How can a small helical protein cover exposed hydrophobic side chains while also satisfying the acidic and polar groups beside them? Nonpolar surfaces benefit from being shielded from water, whereas charges that lose water need partners in its place. That was the problem posed by this site on a DUF4178 domain-containing protein from Flammeovirga.

Target sequence: MEIQKFKQEEIETLLSLKGAVINDVVYHVWSNNTNEDEEYQCLDWLELRFEDKSRLTFTAGEESDGIKIVIFDIIEERKKLLEQFQGKIDIKSFRVIKMDIWADVINEKITEVKLTKIKEDFYANDEMIISFENDNQLKISLSHEDGLSVDVFEDEPPVINSLENYPDEDSDRKSYM

Starting minibinder, 73 residues: MNRKEAEFFLSLMDEYSGEFSPKELRFVFFLLRILVRKGGRPLSAEEKERLLERVKDDDKLREFVERIFDRIQ

The two are predicted to dock like this:
Amino acid sequence: MEIQKFKQEEIETLLSLKGAVINDVVYHVWSNNTNEDEEYQCLDWLELRFEDKSRLTFTAGEESDGIKIVIFDIIEERKKLLEQFQGKIDIKSFRVIKMDIWADVINEKITEVKLTKIKEDFYANDEMIISFENDNQLKISLSHEDGLSVDVFEDEPPVINSLENYPDEDSDRKSYM
Amino acid sequence: MNRKEAEFFLSLMDEYSGEFSPKELRFVFFLLRILVRKGGRPLSAEEKERLLERVKDDDKLREFVERIFDRIQ
């Protein structure tokens, strides 16, 4: 499958996130209402909600070939599916800010968004990394099992002196764009 | 995806109820998502080939996918 790229509008939106604060996160997933054991368990839409009341929703595109920023209307999407599938296919939404993975990035200020540059004007849309003031990073990527995947990790400070005779307070200076 | 195609997909999911692992069910829903997003446009031969390649080593899931393709244009 060919590597896809972020659209220019998507890049501009992602760059505008510097300084923003996430205060809520919602997972939206497809579900089979007639058999709970067959519930879809992949992240289909990731909705980030910000302190300024704005929202940003990501999805894996057609065939999970790239992360897309979309306008997501949960009421309309649910209505369409419920009508099409006689009430048997639905979308369920979960507020997930109490999950351990999100505890480290909720209410923290975004310092940068890192994208993978393949060449001029080509930023691969198979992953992105959002960095926060507390040195945590949120990775949003394509799941190997379809849909989206999220992970949170902390950068390790570089080791400058193997003897550790002097504390080093330099922060990680990695930055991409 | 029209109502008759949706009804067929549902009936086939019901026929295979309890037979798919969680990983296989993720693919079933992935296929459903693709068909819904196509809005009734048929899958091209290339799209079908790519999807069948992803399930080539899973006889049961491949059978499900082939039955969907045979009925849903």

All structures and binding effects here were computed, and only experiments could confirm them.

The binder's first helix lay against the target's Gln84 to Ile89 stretch, its second crossed target Trp30 and Asp44, and its third met target Glu63 and Asp146. Every swap was made in the binder, and each mutant was compared with the baseline, meaning the best design up to that point, initially the starting one.

## Mutant 1: V36S

Val36, in the binder's second helix, rested against target Trp30, Leu81 and Phe85. Once V36S was introduced, the predicted interaction weakened. Serine reached only Phe85, suggesting that a small hydroxyl-bearing side chain covered this hydrophobic patch poorly.

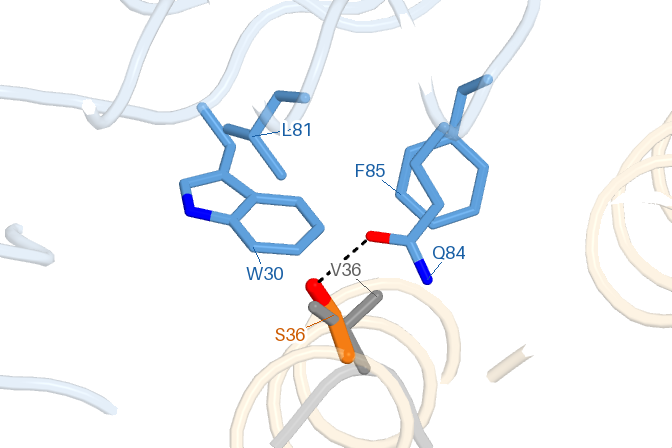
V36S beside target Trp30, Leu81 and Phe85, with the old side chain gray, the new one orange and target residues blue. In every panel, a dashed line is a polar contact in that particular model; the description keeps to bonds found in a majority of the models.

## Mutant 2: L25D

Leu25, early in the second helix, touched target Glu38. With L25D in place, the binder was expected to bind about as well, and the baseline stood. Aspartate found no steady partner, while binder Phe29 picked up target Ile89. The leucine contact probably contributed little.

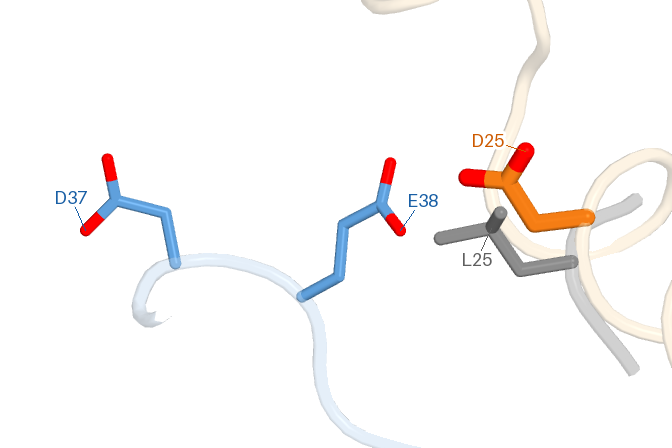
L25D near target Asp37 and Glu38.

## Mutant 3: F29R

Phe29, a turn further along, lay against target Trp30, Ser31, Asn32 and Tyr40. The model suggested that F29R left affinity far lower. No reliable bound arrangement emerged, so any explanation is tentative, but burying a charge in the ring's place may have been costly.

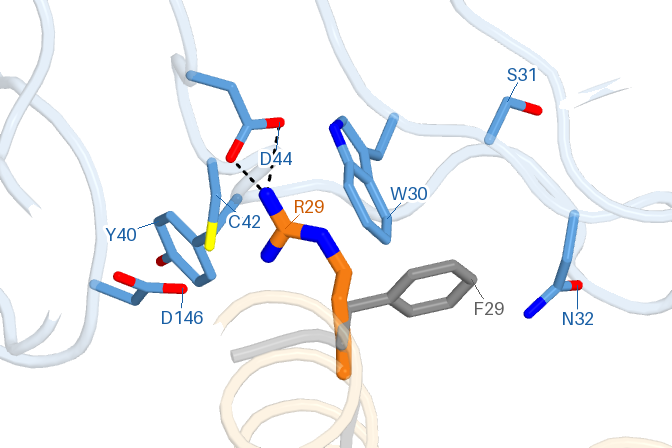
F29R among target Trp30, Ser31, Asn32 and Tyr40.

## Mutant 4: K38F

Lys38, late in the second helix, formed a salt bridge with target Glu62. The computed verdict on K38F was reduced binding. Phenylalanine leaned on target Glu63, which lost its contacts with binder Phe30, Ile34 and Arg50. New salt bridges, from binder Asp14 to target Lys88 and binder Arg41 to Glu63, apparently did not compensate for placing a ring against this acidic loop.

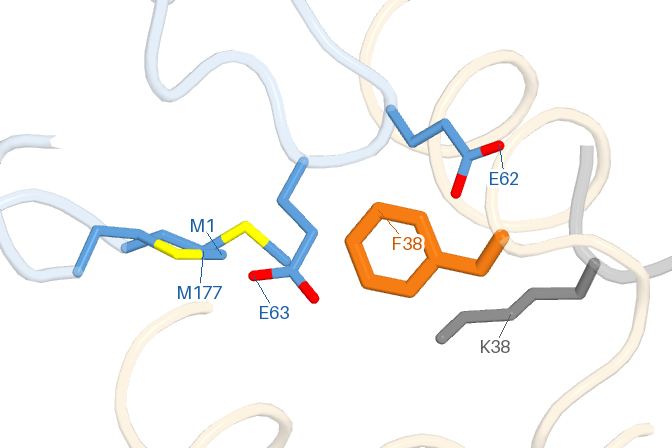
K38F beside target Glu62 and Glu63.

## Mutant 5: F29S

This swap put serine in place of the binder ring that met target Trp30, Ser31, Asn32 and Tyr40. If F29S was introduced, the prediction ran, binding would weaken. The binder could not be placed with confidence. Together with the arginine result, this suggested a preference for nonpolar bulk here.

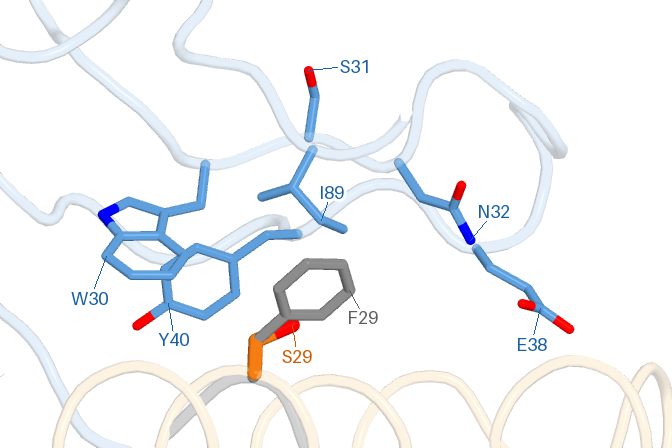
F29S laid onto the earlier design's pose, near target Trp30, Ser31, Asn32 and Tyr40.

## Mutant 6: E7T and L32F

Binder Glu7, in the first helix, hydrogen-bonded to target Gln86, while Leu32, in the second, nestled among target Trp30, Phe85 and Ile89. Once both swaps were made, the modelled interaction weakened sharply, with no trustworthy complex to inspect. Phenylalanine may have crowded its neighbours, but the effects of the swaps could not be separated.

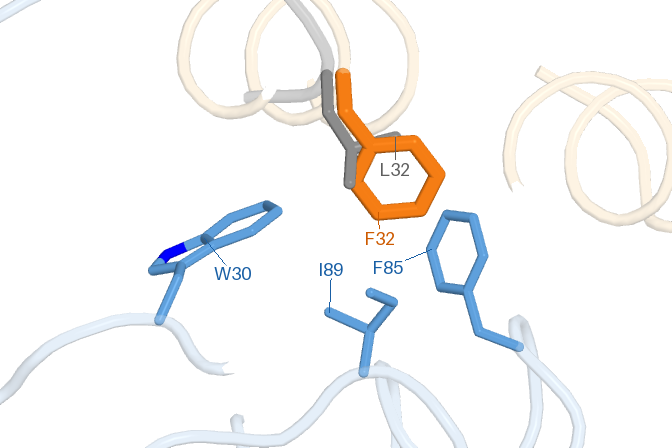
L32F laid onto the earlier design's pose, with target Trp30, Phe85 and Ile89.

## Mutant 7: L32A

Here binder Leu32 alone changed, at its seat among target Trp30, Phe85 and Ile89. With L32A in place, the binder was predicted to bind worse. Alanine retained only Trp30 and was probably too short to span the hydrophobic cluster.

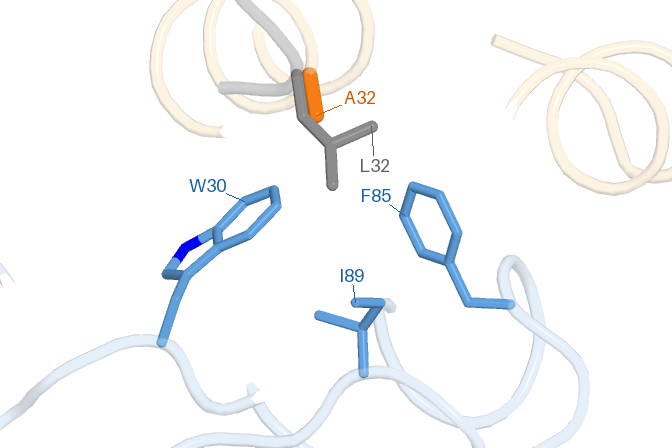
L32A with target Trp30, Phe85 and Ile89.

## Mutant 8: A6V and L25A

Binder Ala6, in the first helix, sat against target Gln84 and Phe85, and binder Leu25 touched target Glu38. The model suggested that A6V with L25A left affinity far lower, and the binding geometry was uncertain. Since losing Leu25 had been tolerated earlier, crowding by the branched valine seemed the likelier cause, though it was never tested alone.

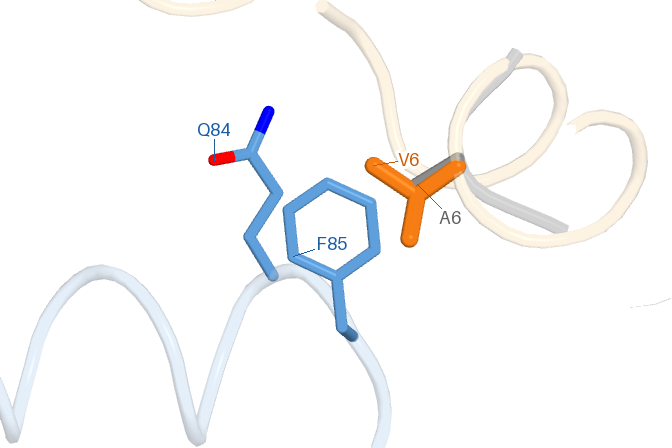
A6V laid onto the earlier design's pose, beside target Gln84 and Phe85.

## Mutant 9: L10Q

Leu10, in the first helix, contacted target Phe85, Lys88 and Ile89. The verdict on L10Q was reduced predicted binding. Glutamine kept only Lys88, and binder Glu7 lost its hydrogen bond to target Gln86. Despite added contacts from the second helix, a polar amide seemed a poor cover for this nonpolar surface.

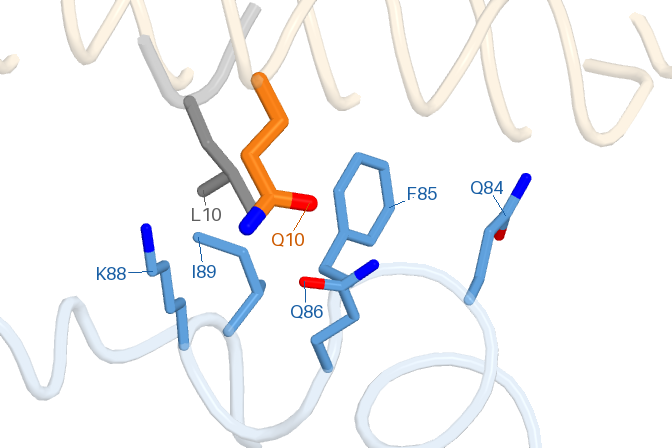
L10Q near target Phe85, Gln86, Lys88 and Ile89.

## Mutant 10: I34V

Ile34, in the second helix, leaned on target Glu63. If I34V was introduced, binding was expected to stay about the same. Valine preserved the contact, so the extra methyl group appeared dispensable. The starting design remained the baseline.

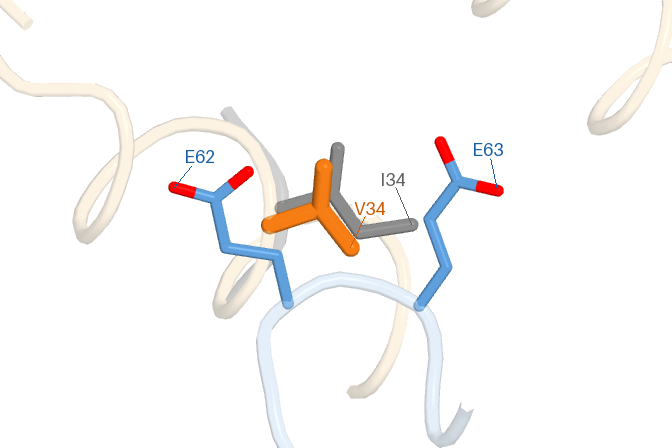
I34V beside target Glu62 and Glu63.

## Mutant 11: A6S and F29L

Binder Ala6 touched target Gln84 and Phe85, while binder Phe29 met target Trp30, Ser31, Asn32 and Tyr40. Once A6S and F29L were introduced, the predicted interaction strengthened, and both entered the baseline.

Serine stayed against Phe85 and hydrogen-bonded to Gln84, while leucine traded the ring's partners for target Glu39. Elsewhere, binder Pro22 reached target Glu38, binder Arg54 bonded to the backbone of target Glu145, and target Gln86 exchanged its bond with binder Glu7 for contact with binder Leu10. Serine plausibly added a polar bond with little bulk while leucine kept its position nonpolar, but neither could take the credit alone.

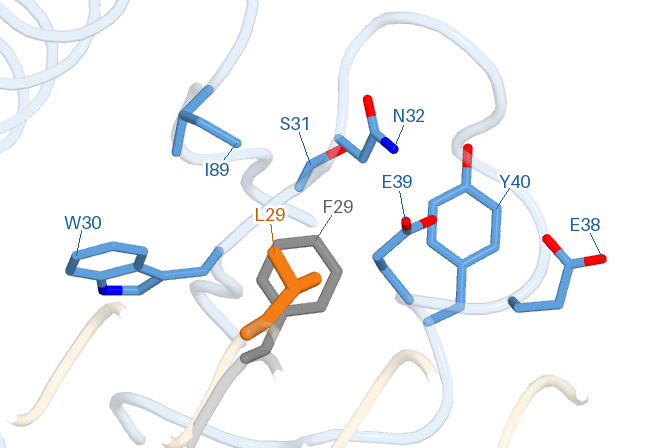
F29L among target Trp30, Ser31, Asn32, Glu39 and Tyr40.

## Mutant 12: M1L and L32F

Met1, at the binder's tip, made a backbone hydrogen bond to target Gln84, and binder Leu32 still met target Trp30, Phe85 and Ile89. With M1L and L32F in place, modelled binding was far worse, and no dependable placement was found. Both mutants containing L32F had now fared badly, which cast suspicion on the larger ring without isolating it.

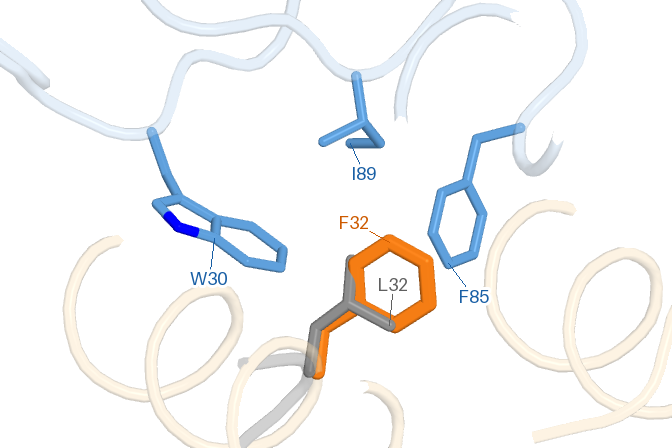
L32F overlaid on the earlier design's pose, among target Trp30, Phe85 and Ile89.

## Mutant 13: F30Y

In this baseline, Phe30 of the second helix rested on target Asp146. The model suggested that F30Y left affinity about where it was, so it was not kept. Tyrosine held the same contact, while binder Pro22 slipped away from target Glu38. The added hydroxyl apparently offered little.

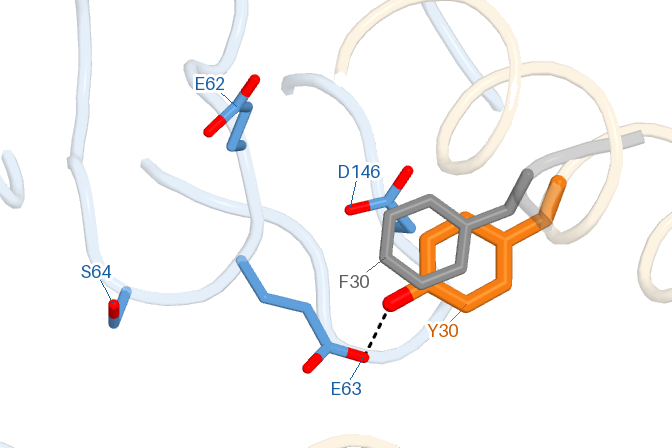
F30Y near target Glu63, Ser64 and Asp146.

## Mutant 14: R33L

Arg33, midway along the second helix, lay against target Trp30 and formed a salt bridge with target Asp44. The computed verdict on R33L was greatly reduced binding. Leucine still touched those residues but could not pair with the carboxylate. Because the packing survived, the lost charge pairing was the likely cause.

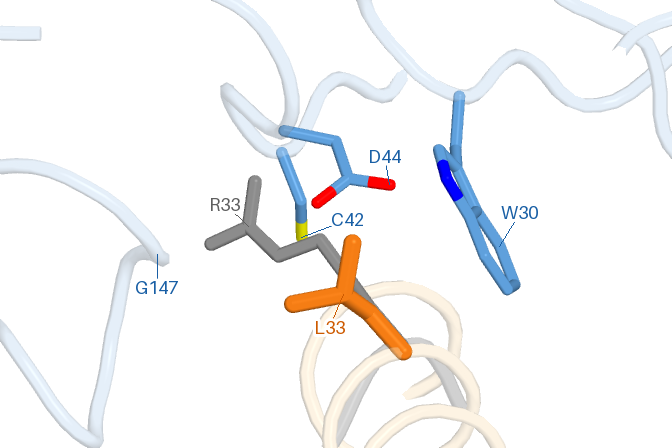
R33L with the old binder laid onto the new pose, near target Trp30, Cys42 and Asp44.

## Mutant 15: S6K

Binder Ser6 hydrogen-bonded to target Gln84 and touched target Phe85. If S6K was introduced, binding was predicted to weaken greatly. Lysine contacted the same residues without the hydrogen bond, and binder Met1 also lost its backbone bond to Gln84. A long side chain probably disturbed a close approach, consistent with the earlier suspicion about valine.

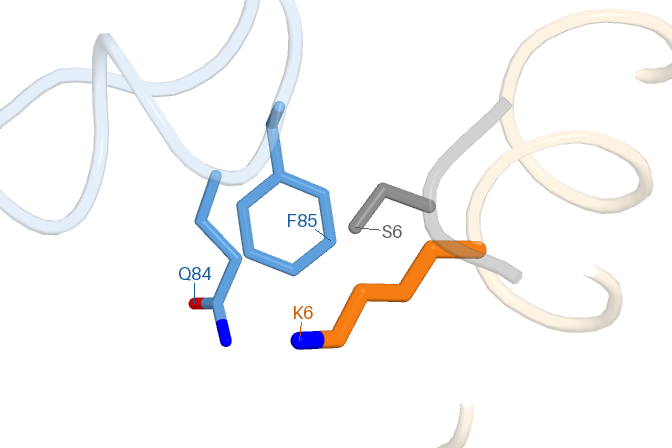
S6K beside target Gln84 and Phe85.

## Mutant 16: R37K

Arg37, late in the second helix, now only grazed target Trp45 and the Thr59 to Glu62 stretch. Once R37K was introduced, the predicted interaction persisted essentially unaltered, and the baseline stood. Lysine formed a salt bridge with target Asp44 and hydrogen bonds to target Thr59 and the Ala60 backbone. These contacts did not explain the flat result, although polar bonds often merely repay the cost of shedding water.

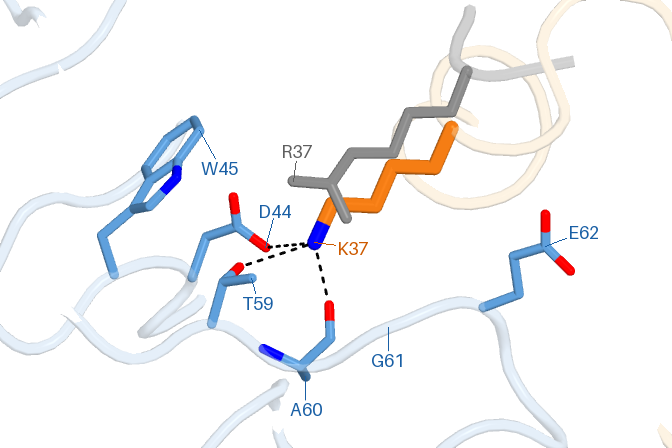
R37K among target Asp44, Trp45, Thr59 and Ala60.

## Mutant 17: R37E

This swap reversed the charge of binder Arg37, which skimmed target Trp45 and Thr59 to Glu62. With R37E in place, the binder was predicted to bind better, and it became the baseline. Glutamate itself just brushed Trp45, but binder Arg33 gained contact with Trp45 and a hydrogen bond to Thr59, while binder Arg54 lost its bond to target Glu145. The benefit may have been indirect: unlike arginine or lysine, an acid one helical turn away could help position Arg33.

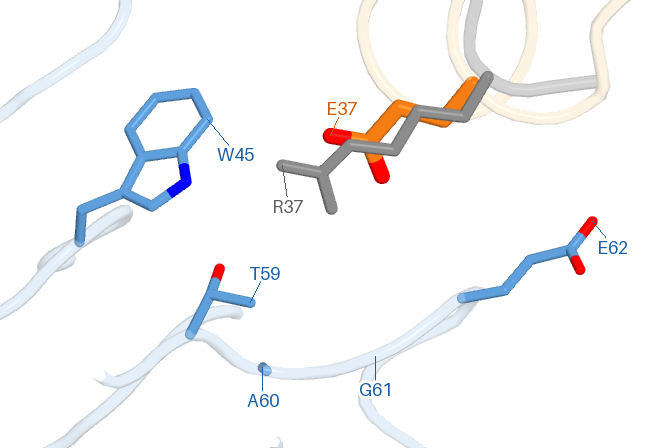
R37E near target Trp45, Thr59 and Glu62.

## Mutant 18: L25E

Binder Leu25 by now made only glancing contact with target Asn32 and Glu38. The model suggested that L25E left affinity higher, and the swap was kept. Glutamate hydrogen-bonded to target Asn35, and binder Met13 settled against target Ile89. Its longer reach may explain the difference from aspartate, although that was tried on another baseline.

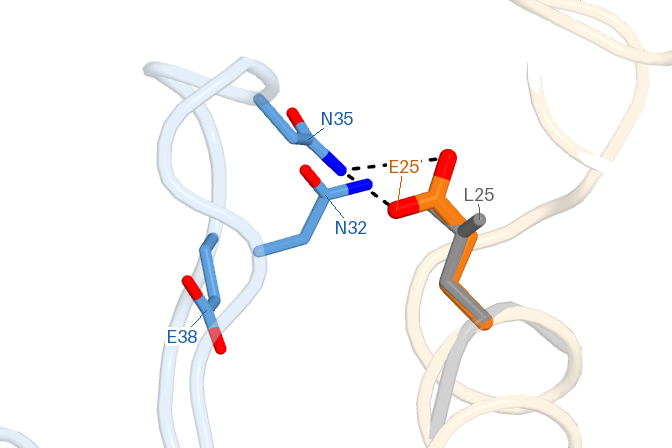
L25E with target Asn32, Asn35 and Glu38.

## What this target wants

The best design was mutant 18, which carried A6S, L25E, F29L and R37E. It was predicted to bind far better than the start, with a confidently modelled interface.

Final sequence: MNRKESEFFLSLMDEYSGEFSPKEERFVLFLLRILVEKGGRPLSAEEKERLLERVKDDDKLREFVERIFDRIQ

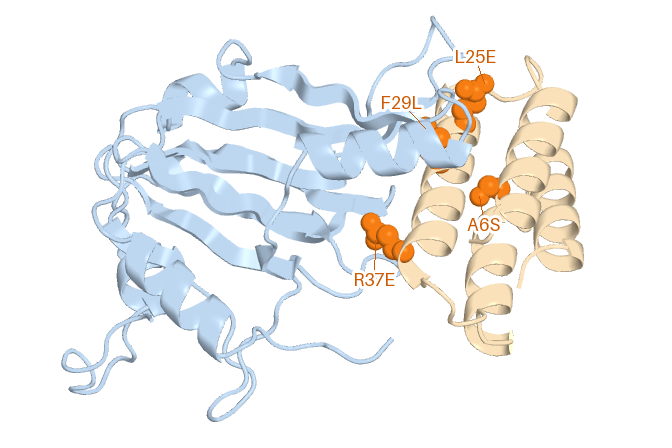
The whole final complex, with the target pale blue, the binder pale orange and side chains that differ from the start as orange spheres.

The predictions favored medium-sized aliphatic side chains over the target's Trp30, Phe85 and Ile89 patch, supplied by binder Leu10, Leu32 and Val36. Beside them, they favored arginine at binder position 33, paired with target Asp44. Position 6 appeared to need a small residue and position 29 a nonpolar one, with serine and leucine successful as a pair. Glutamates at 25 and 37 helped despite the target's acidity, so local partners seemed a better guide than overall charge. Positions 30 and 34 tolerated conservative swaps.

The predictions argued against polar replacements at binder positions 10, 29 and 36, hydrophobic replacements for Arg33 or Lys38, and bulk at position 6. At position 32 they favored keeping leucine, avoiding the smaller alanine and probably the larger phenylalanine too.